User: How does this antibody Fv sit on its target, a helix-turn-helix transcriptional regulator from Cyclobacteriaceae?

Target: MIQTANKKCVKINTEEHSNSAANRINANFLELLESQFPIIDLRNTLKLRSASDFAQKLDIHVNHLNRSVKAINNKPTSVIIRGRILAESKRLLKQTDWNVSEIAYALGFTEVTHFNNFFKKAMNMNPSQFRKSLNENRKHKT

Starting design: VH: QITLKESGPTLVKPTQTLTLTCTFSGFSSIFPDPSISWIRQPPGKALEWLASIGEDDEKVYNPSLKSRLTVTKDTSKNQVVLTMTNMDPVDTATYYCARGVRNYLWYWGQGTLVTVSS VL: DIQMTQSPSSLSTSVGDRVTITCRASQDISYLLAWYQQKPGKAPKLLIYDAEILFSGVASRFSGSGSGTDFTFTISSLQPEDVATYFCQQAYSETWTFGQGTKLEIK

In silico complex, binder last:
């Protein structure tokens, strides 16, 4: 079978149209994700956590969201969401006196053990160890 | 896609009033009242924030320029208008509008060069 | 006003080298700092916000760190397309200020 320039052109045009819509969907997703942060008190917990949560709020199918986010970021939607949750957990550990359990529930984890596992997997240390390392650094600076 | 475009005069005489319009699009209905900011950059120099207009028509101005600046928003037209009075040659710059999210400038227009000369 | 001081003002280095740019705030701004890239004749592009979070579509060779008054921007392996001026911005106060910029060139 001889492949022609027409097949490449058709494929390129399809991807360009997808990327134009993908840029819009990705921008709306990121804005919605970011609108939930910072977490400032324990009563206002994180609400949207899954790709399905965002897709429902944006009134699109979750497969369309996932394709759009992947096309722009070269990362799954779940990786982007978890990355932002991780960044917030580090900030809360650094800048509040909230205990690990309170932080976990504020970030929308149903179980503290899920938060501990999530954090340890990403950081190679548990949340308590991370907080201790920050306090050691403060001692040396003052 | 998210877009912002600046429009207005490219040449202004000293003492005149500059009026620039930012037209924006691509925002979802979830964010009907976006925060828009104006930033300028003299050729070869640093960025200078001028003004922002956010949700519920909240406005913030650069204190050093506040007496010369006015910003307004018409969400039905997706437009923000910047007015800067008493223009001087030192005000020659590229003027940008940008979409602000959590006090960061996520999306920028291409900019418009405004030259102030006799 | 919160003054933002970048160092160095300019930098010339080789493709593949690690690049480090610093930004110092005149007061504690917590983590509320962004980094922008601006190529000649173009609008700035957001690279990093909240000191360390990569913006959408930004290459992983870019990173940021720091809190309080001292912040660092790093390019792990300089590429030809990274020739630009880099600016920091504090987002702590409602009256935003930018650093003076760091011009990055390739030898």
């Amino acid at each position: 079978m001889i492949q022609t320039a027409n097949k490449k052109c058709v494929k390129i045009n399809t991807e360009e149209h997808s990327n134009s819509a993908a840029n819009r969907i990705n921008a709306n997703f990121l804005e919605l994700l970011e609108s939930q942060f910072p977490i400032i008190d324990l009563r206002n917990t994180l609400k949207l956590r899954s790709a399905s949560d965002f897709a429902q709020k944006l009134d699109i199918h979750v497969n369309h969201l996932n394709r759009s986010v992947k096309a722009i970021n070269n990362k799954p939607t779940s990786v982007i969401i978890r990355g932002r949750i991780l960044a917030e957990s580090k900030r809360l550990l650094k800048q509040t006196d909230w205990n690990v359990s309170e932080i976990a529930y504020a970030l929308g984890f149903t179980e503290v053990t899920h938060f501990n596992n999530f954090f340890k997997k990403a950081m190679n240390m548990n949340p308590s160890q991370f907080r201790k390392s920050l306090n050691e650094n403060r001692k040396h600076k003052t | 896609q998210i877009t912002l475009k600046e429009s207005g005069p490219t040449l202004v005489k000293p003492t005149q009033t500059l009026t620039l319009t930012c037209t924006f699009s691509g925002f979802s209905s979830i964010f009907p009242d976006p925060s828009i900011s104006w930033i300028r950059q003299p050729p070869g120099k640093a960025l200078e924030w001028l003004a922002s207009i956010g949700e519920d028509d909240e406005k913030v101005y650069n204190p050093s320029l506040k007496s010369r600046l006015t910003v307004t928003k018409d969400t039905s037209k997706n437009q923000v208008v910047l007015t800067m009075t008493n223009m001087d040659p030192v005000d020659t710059a590229t003027y940008y509008c940008a979409r602000g999210v959590r006090n960061y400038l996520w999306y920028w227009g291409q900019g418009t060069l405004v030259t102030v000369s006799s | 006003d919160i003054q933002m001081t970048q160092s160095p003002s300019s930098l010339s280095t080789s493709v593949g080298d690690r690049v480090t740019i610093t930004c110092r705030a005149s007061q504690d701004i917590s983590y509320l700092l962004a980094w922008y890239q601006q190529k000649p004749g173009k609008a700035p592009k957001l690279l990093i916000y909240d000191a360390e979070i990569l913006f959408s579509g930004v290459a992983s060779r870019f990173s940021g760190s720091g809190s309080g008054t001292d912040f660092t921007f790093t390019i792990s392996s300089l590429q030809p397309e990274d020739v630009a001026t880099y600016f920091c911005q504090q987002a702590y106060s409602e009256t935003w200020t930018f650093g003076q910029g760091t011009k990055l060139e390739i030898k």

Reply: All structures and outcomes here are computed predictions, not measurements. Numbering runs sequentially along each chain, and binder residues are marked VH or VL.

The antibody covers a mostly helical surface. VH Arg99 and Arg102 form salt bridges with target Glu31 and Glu34, respectively. VH Trp106 lies against both glutamates, and VL Tyr49 hydrogen-bonds to the latter. VL CDR2 meets a basic patch around target Arg84 and Arg91.

User: I'm considering ordering serine in place of VL Glu94. Does it bind better or worse?

Reply: Neither; predicted binding is about the same. Neither side chain at this CDR3 position keeps contact with the target, which may explain the tolerance.

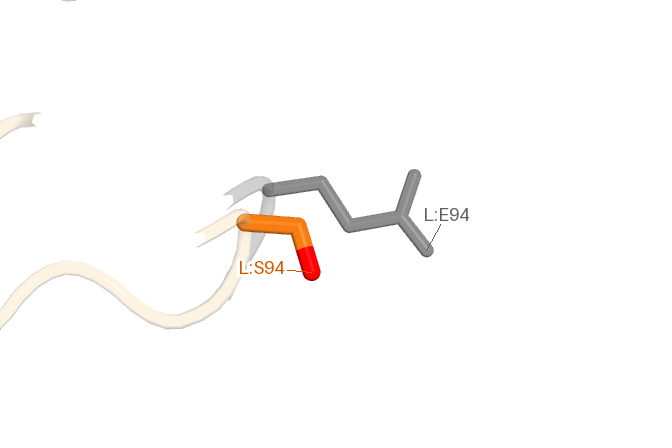
Serine (orange) replaces VL Glu94 (gray), with no target residue (blue in other close-ups) near enough to draw. In every panel, a dashed line is a polar contact in that particular model; the description keeps to bonds found in a majority of the models.

User: Does isoleucine in place of VL Tyr49 bring stronger binding?

Reply: No, predicted binding weakens sharply. This framework tyrosine rests against target Glu34 and hydrogen-bonds to it. Isoleucine cannot make that bond, a possible cause, though the variant cannot be placed reliably.

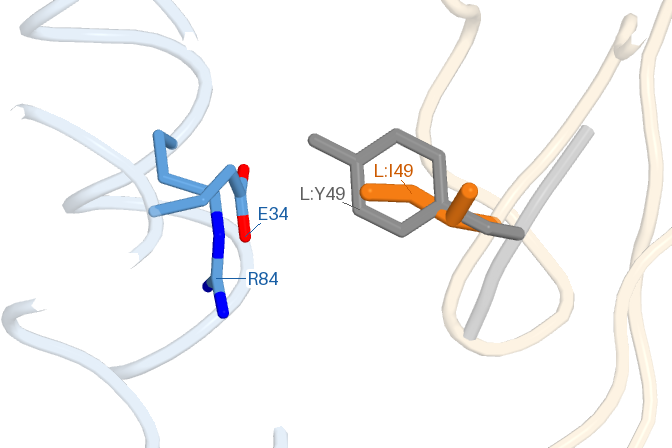
Isoleucine replaces VL Tyr49 near target Glu34 and Arg84.

User: True or false: tyrosine in place of VH Ser28 makes a weaker binder.

Reply: False; computed binding barely shifts. The CDR1 serine touches target Asn28. Tyrosine adds a backbone hydrogen bond there and reaches target Leu58 and Ile60, but VL Ser67 loses its bond to target Lys94, perhaps offsetting the gain.

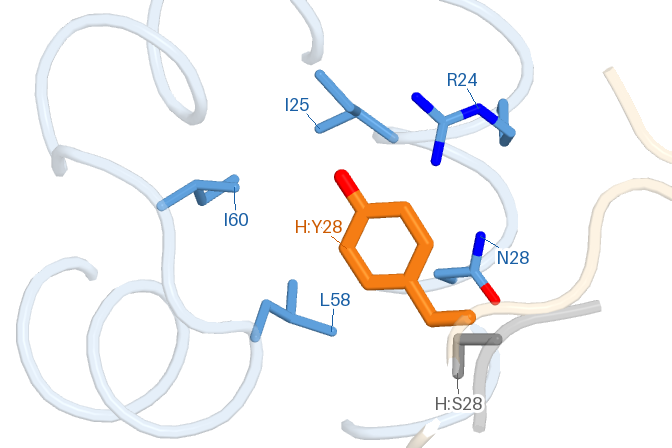
Tyrosine replaces VH Ser28 near target Asn28, Leu58 and Ile60.

User: Would tryptophan in place of VH Arg99 bind better or worse?

Reply: Far worse, by prediction, and no dependable pose emerges. Bulky, neutral tryptophan cannot reproduce this CDR3 arginine's salt bridge to target Glu31, suggesting that the charge pair matters.

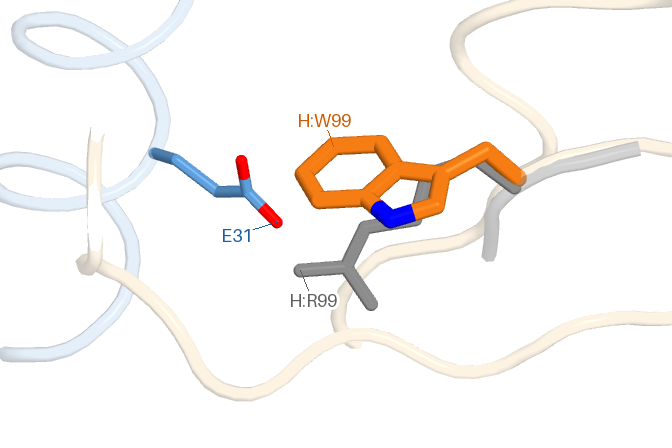
Tryptophan replaces VH Arg99 near target Glu31, with the variant laid onto the earlier design's pose.

User: Does tryptophan in place of VL Ile53 strengthen binding?

Reply: No, modelled binding weakens greatly. The CDR2 isoleucine sits against target Arg84 and Ala87. Tryptophan trades the alanine for target Gly83, while VH Val101 loses contact with target Glu34. The large ring may fit poorly against this helix.

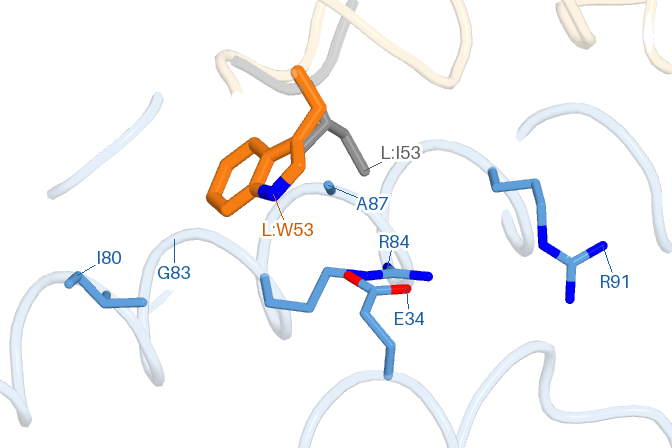
Tryptophan replaces VL Ile53 near target Gly83, Arg84 and Ala87.

User: True or false: glutamate in place of VL Asp50 weakens binding.

Reply: False; predicted binding hardly moves. The CDR2 aspartate pairs with target Arg84 and Arg91, close to the like charge of target Glu34. The longer glutamate keeps only the Arg84 bridge and also nears target Glu88. These contacts don't explain the unchanged result.

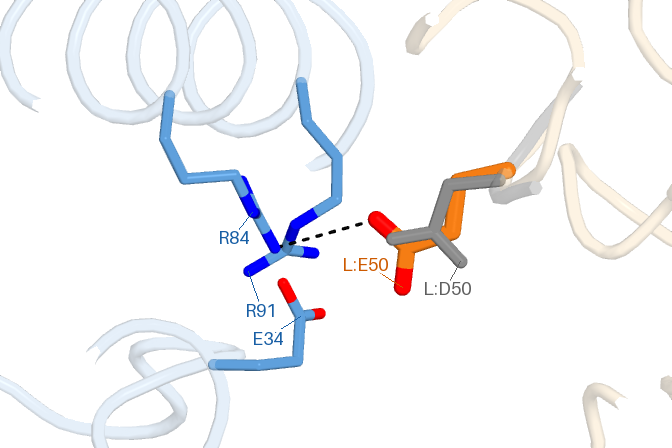
Glutamate replaces VL Asp50 near target Glu34, Arg84 and Arg91.

User: If I order leucine in place of VH Trp106, should I expect better or worse?

Reply: Worse; predicted binding drops steeply. The CDR3 tryptophan spans target Leu30, Glu31 and Glu34, whereas the leucine variant has no convincing placement. A flat aromatic face may be needed here.

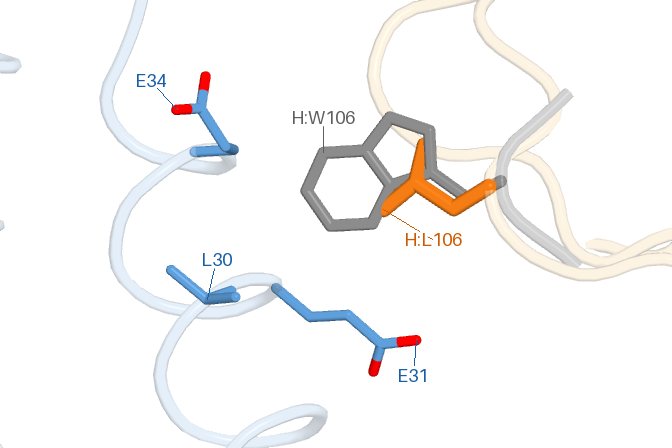
Leucine replaces VH Trp106 near target Leu30, Glu31 and Glu34.

User: Does leucine in place of VH Arg102 give stronger binding?

Reply: No, computed binding is far weaker, and the pose is uncertain. Leucine could offer nonpolar packing, but cannot supply this CDR3 arginine's salt bridge to target Glu34.

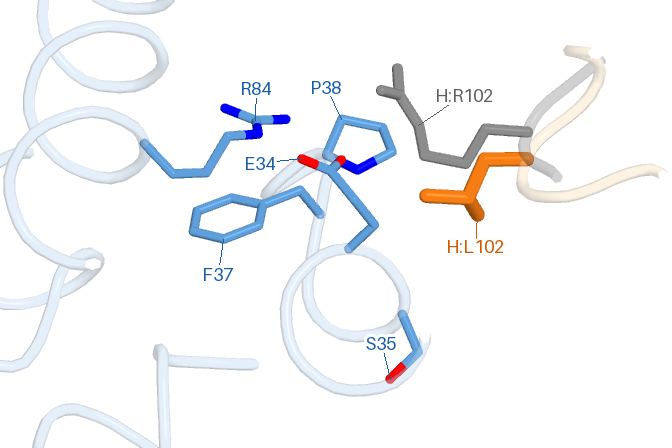
Leucine replaces VH Arg102 near target Glu34, Phe37 and Arg84.

User: True or false: isoleucine in place of VH Gly100 makes a weaker binder.

Reply: False; expected binding is much the same. Neither residue steadily touches the target from this CDR3 position. Elsewhere, target Lys94 exchanges a hydrogen bond with VL Ser67 for a salt bridge with VL Glu52.

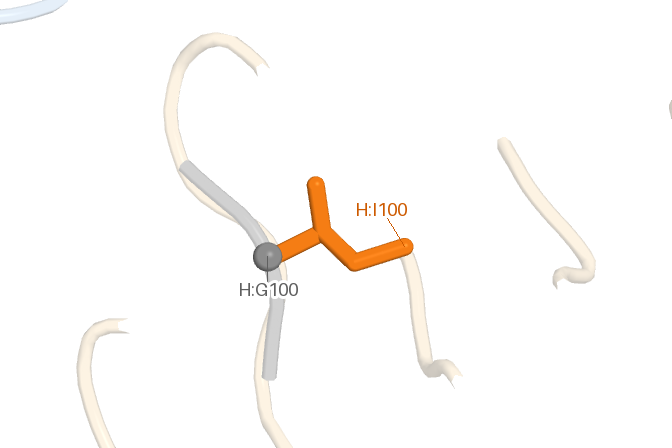
Isoleucine replaces VH Gly100, with no target residue close enough to draw.

User: Is tryptophan in place of VH Arg102 better or worse?

Reply: Much worse in predicted binding, with no trustworthy pose. A broad ring apparently cannot stand in for a positive charge beside target Glu34.

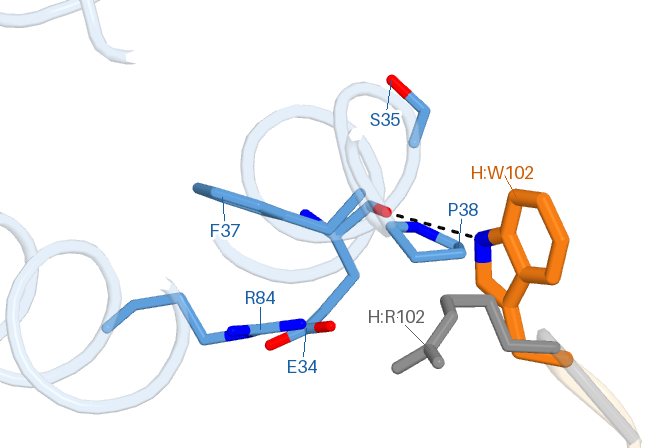
Tryptophan replaces VH Arg102 near target Glu34, Phe37 and Pro38.

User: Does glutamine in place of VH Arg102 tighten binding?

Reply: No, predicted binding weakens, though less than with leucine or tryptophan. Glutamine loses the salt bridge but still lies against target Glu34 and hydrogen-bonds to the backbone of target Phe37, in a loop. Its flexible, polar side chain may preserve part of arginine's role.

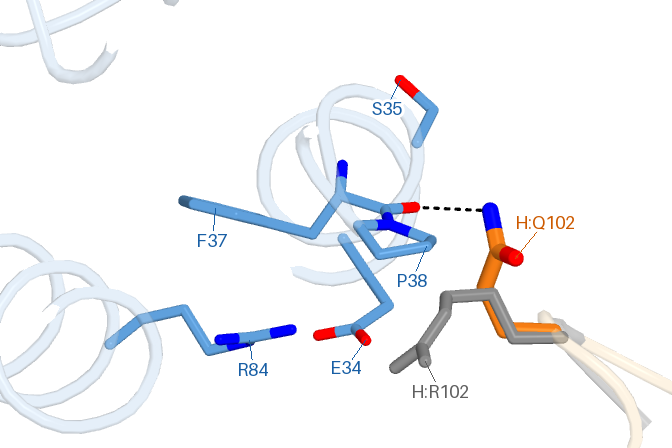
Glutamine replaces VH Arg102 near target Glu34 and Phe37.

User: True or false: aspartate in place of VH Arg102 weakens binding.

Reply: True, it is predicted to be far weaker. The variant has no reliable pose, but the mutation puts an acid where target Glu34 had a positive partner, so repulsion is plausible.

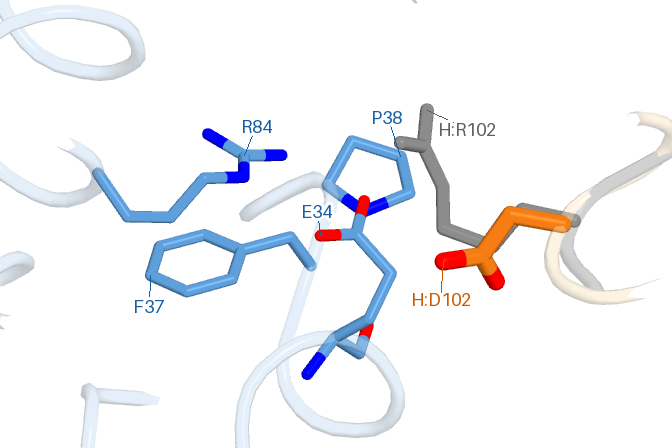
Aspartate replaces VH Arg102 near target Glu34 and Arg84, with the variant laid onto the earlier design's pose.

User: I'm weighing phenylalanine in place of VH Trp106. Better or worse?

Reply: Better; predicted binding improves, and this variant replaces the starting sequence as the working design. Phenylalanine keeps tryptophan's contact with target Glu34 but not those with target Leu30 and Glu31. VH Gly26 gains a backbone hydrogen bond to target Asn28, while VH Val101 loses touch with target Glu34. Given leucine's result, a smaller side chain may help provided it stays aromatic.

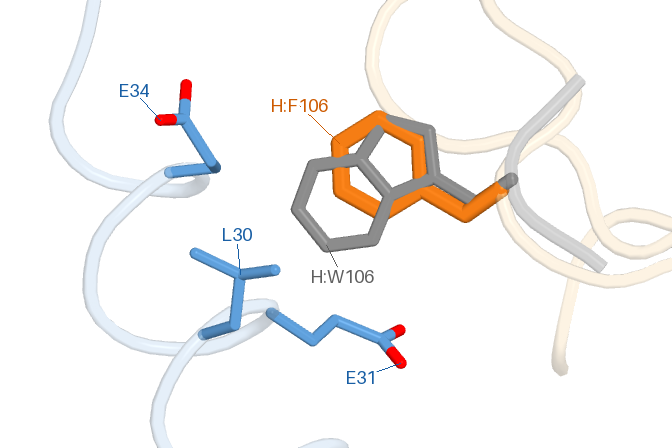
Phenylalanine replaces VH Trp106 near target Leu30, Glu31 and Glu34.

User: Does serine in place of VL Tyr49 bind more strongly than the working design?

Reply: No, modelled binding is much weaker, with the placement unresolved. Serine retains a hydroxyl but probably lacks the reach and surface that tyrosine offers target Glu34. Together with isoleucine's result, this suggests that neither bulk nor a hydroxyl alone suffices.

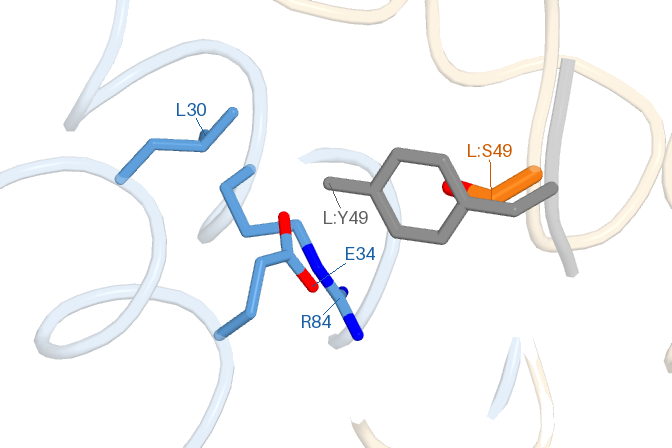
Serine replaces VL Tyr49 near target Leu30, Glu34 and Arg84.

User: True or false: tyrosine in place of VL Phe55 makes a weaker binder.

Reply: True, far weaker by prediction. The CDR2 phenylalanine only grazes target Leu30. Tyrosine makes fuller contact, yet the bond between VH Gly26 and target Asn28 disappears. The added hydroxyl may shift the fit, though the contacts hardly explain so large a drop.

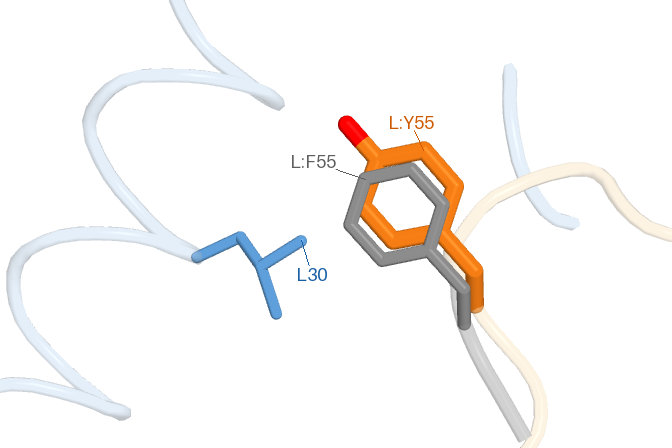
Tyrosine replaces VL Phe55 near target Leu30.

User: Would alanine in place of VH Arg102 bind better or worse?

Reply: Worse; computed binding falls sharply. In the working design, arginine pairs with target Glu34, touches target Phe37 and hydrogen-bonds to its backbone. Alanine's methyl group can make neither polar interaction, and no credible pose results.

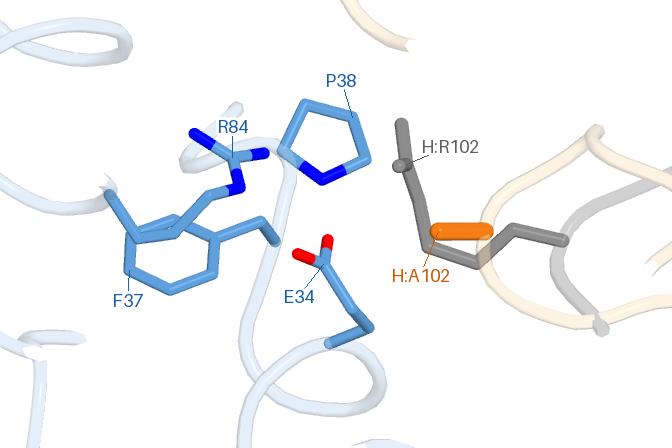
Alanine replaces VH Arg102 near target Glu34 and Phe37.

User: Does leucine in place of VL Ile53 bring stronger binding?

Reply: Yes, stronger binding is predicted, and the mutation joins the working design. Isoleucine touches target Arg84 and Ala87, leucine only the arginine. Moving the branch away from the backbone may ease the fit without tryptophan's bulk, but the contacts alone don't explain the gain.

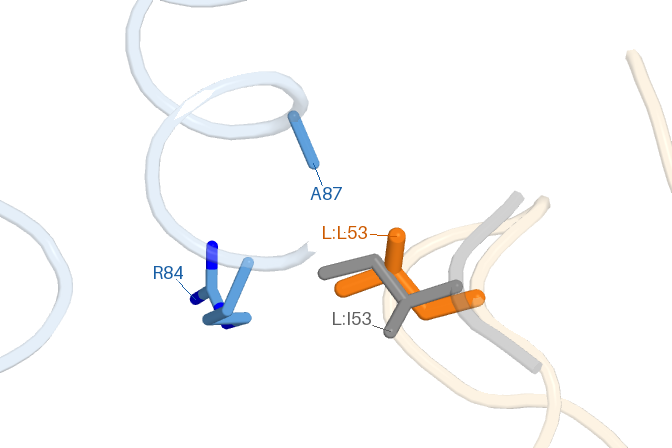
Leucine replaces VL Ile53 near target Arg84 and Ala87.

User: Which design is best overall, and what does this target want?

Reply: The best carries VH Phe106 and VL Leu53 as its only mutations. It is predicted to bind far better than the start, with a confidently modelled interface.

Final design: VH: QITLKESGPTLVKPTQTLTLTCTFSGFSSIFPDPSISWIRQPPGKALEWLASIGEDDEKVYNPSLKSRLTVTKDTSKNQVVLTMTNMDPVDTATYYCARGVRNYLFYWGQGTLVTVSS VL: DIQMTQSPSSLSTSVGDRVTITCRASQDISYLLAWYQQKPGKAPKLLIYDAELLFSGVASRFSGSGSGTDFTFTISSLQPEDVATYFCQQAYSETWTFGQGTKLEIK

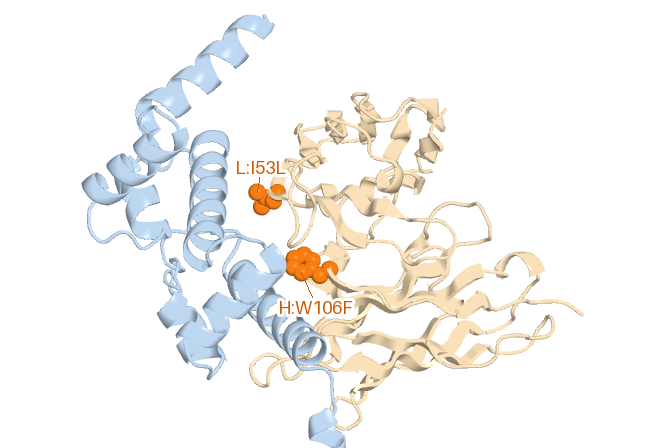
The final complex shows the target in pale blue and the binder in pale orange, with VH Phe106 and VL Leu53 as orange spheres.

The predictions favor a binder built around target Glu31 and Glu34: arginines at VH 99 and 102 to pair with them, and tyrosine at VL 49 for packing and a hydrogen bond. VH 106 suits an aromatic ring, preferably phenylalanine, and VL 53 a medium aliphatic side chain, preferably leucine. Either acid at VL 50 can pair with target Arg84, and VH 28, VH 100 and VL 94 tolerate the mutations tried without benefit.

They disfavor replacing either arginine or VL Tyr49, and argue against leucine at VH 106, tryptophan at VL 53 and tyrosine at VL 55.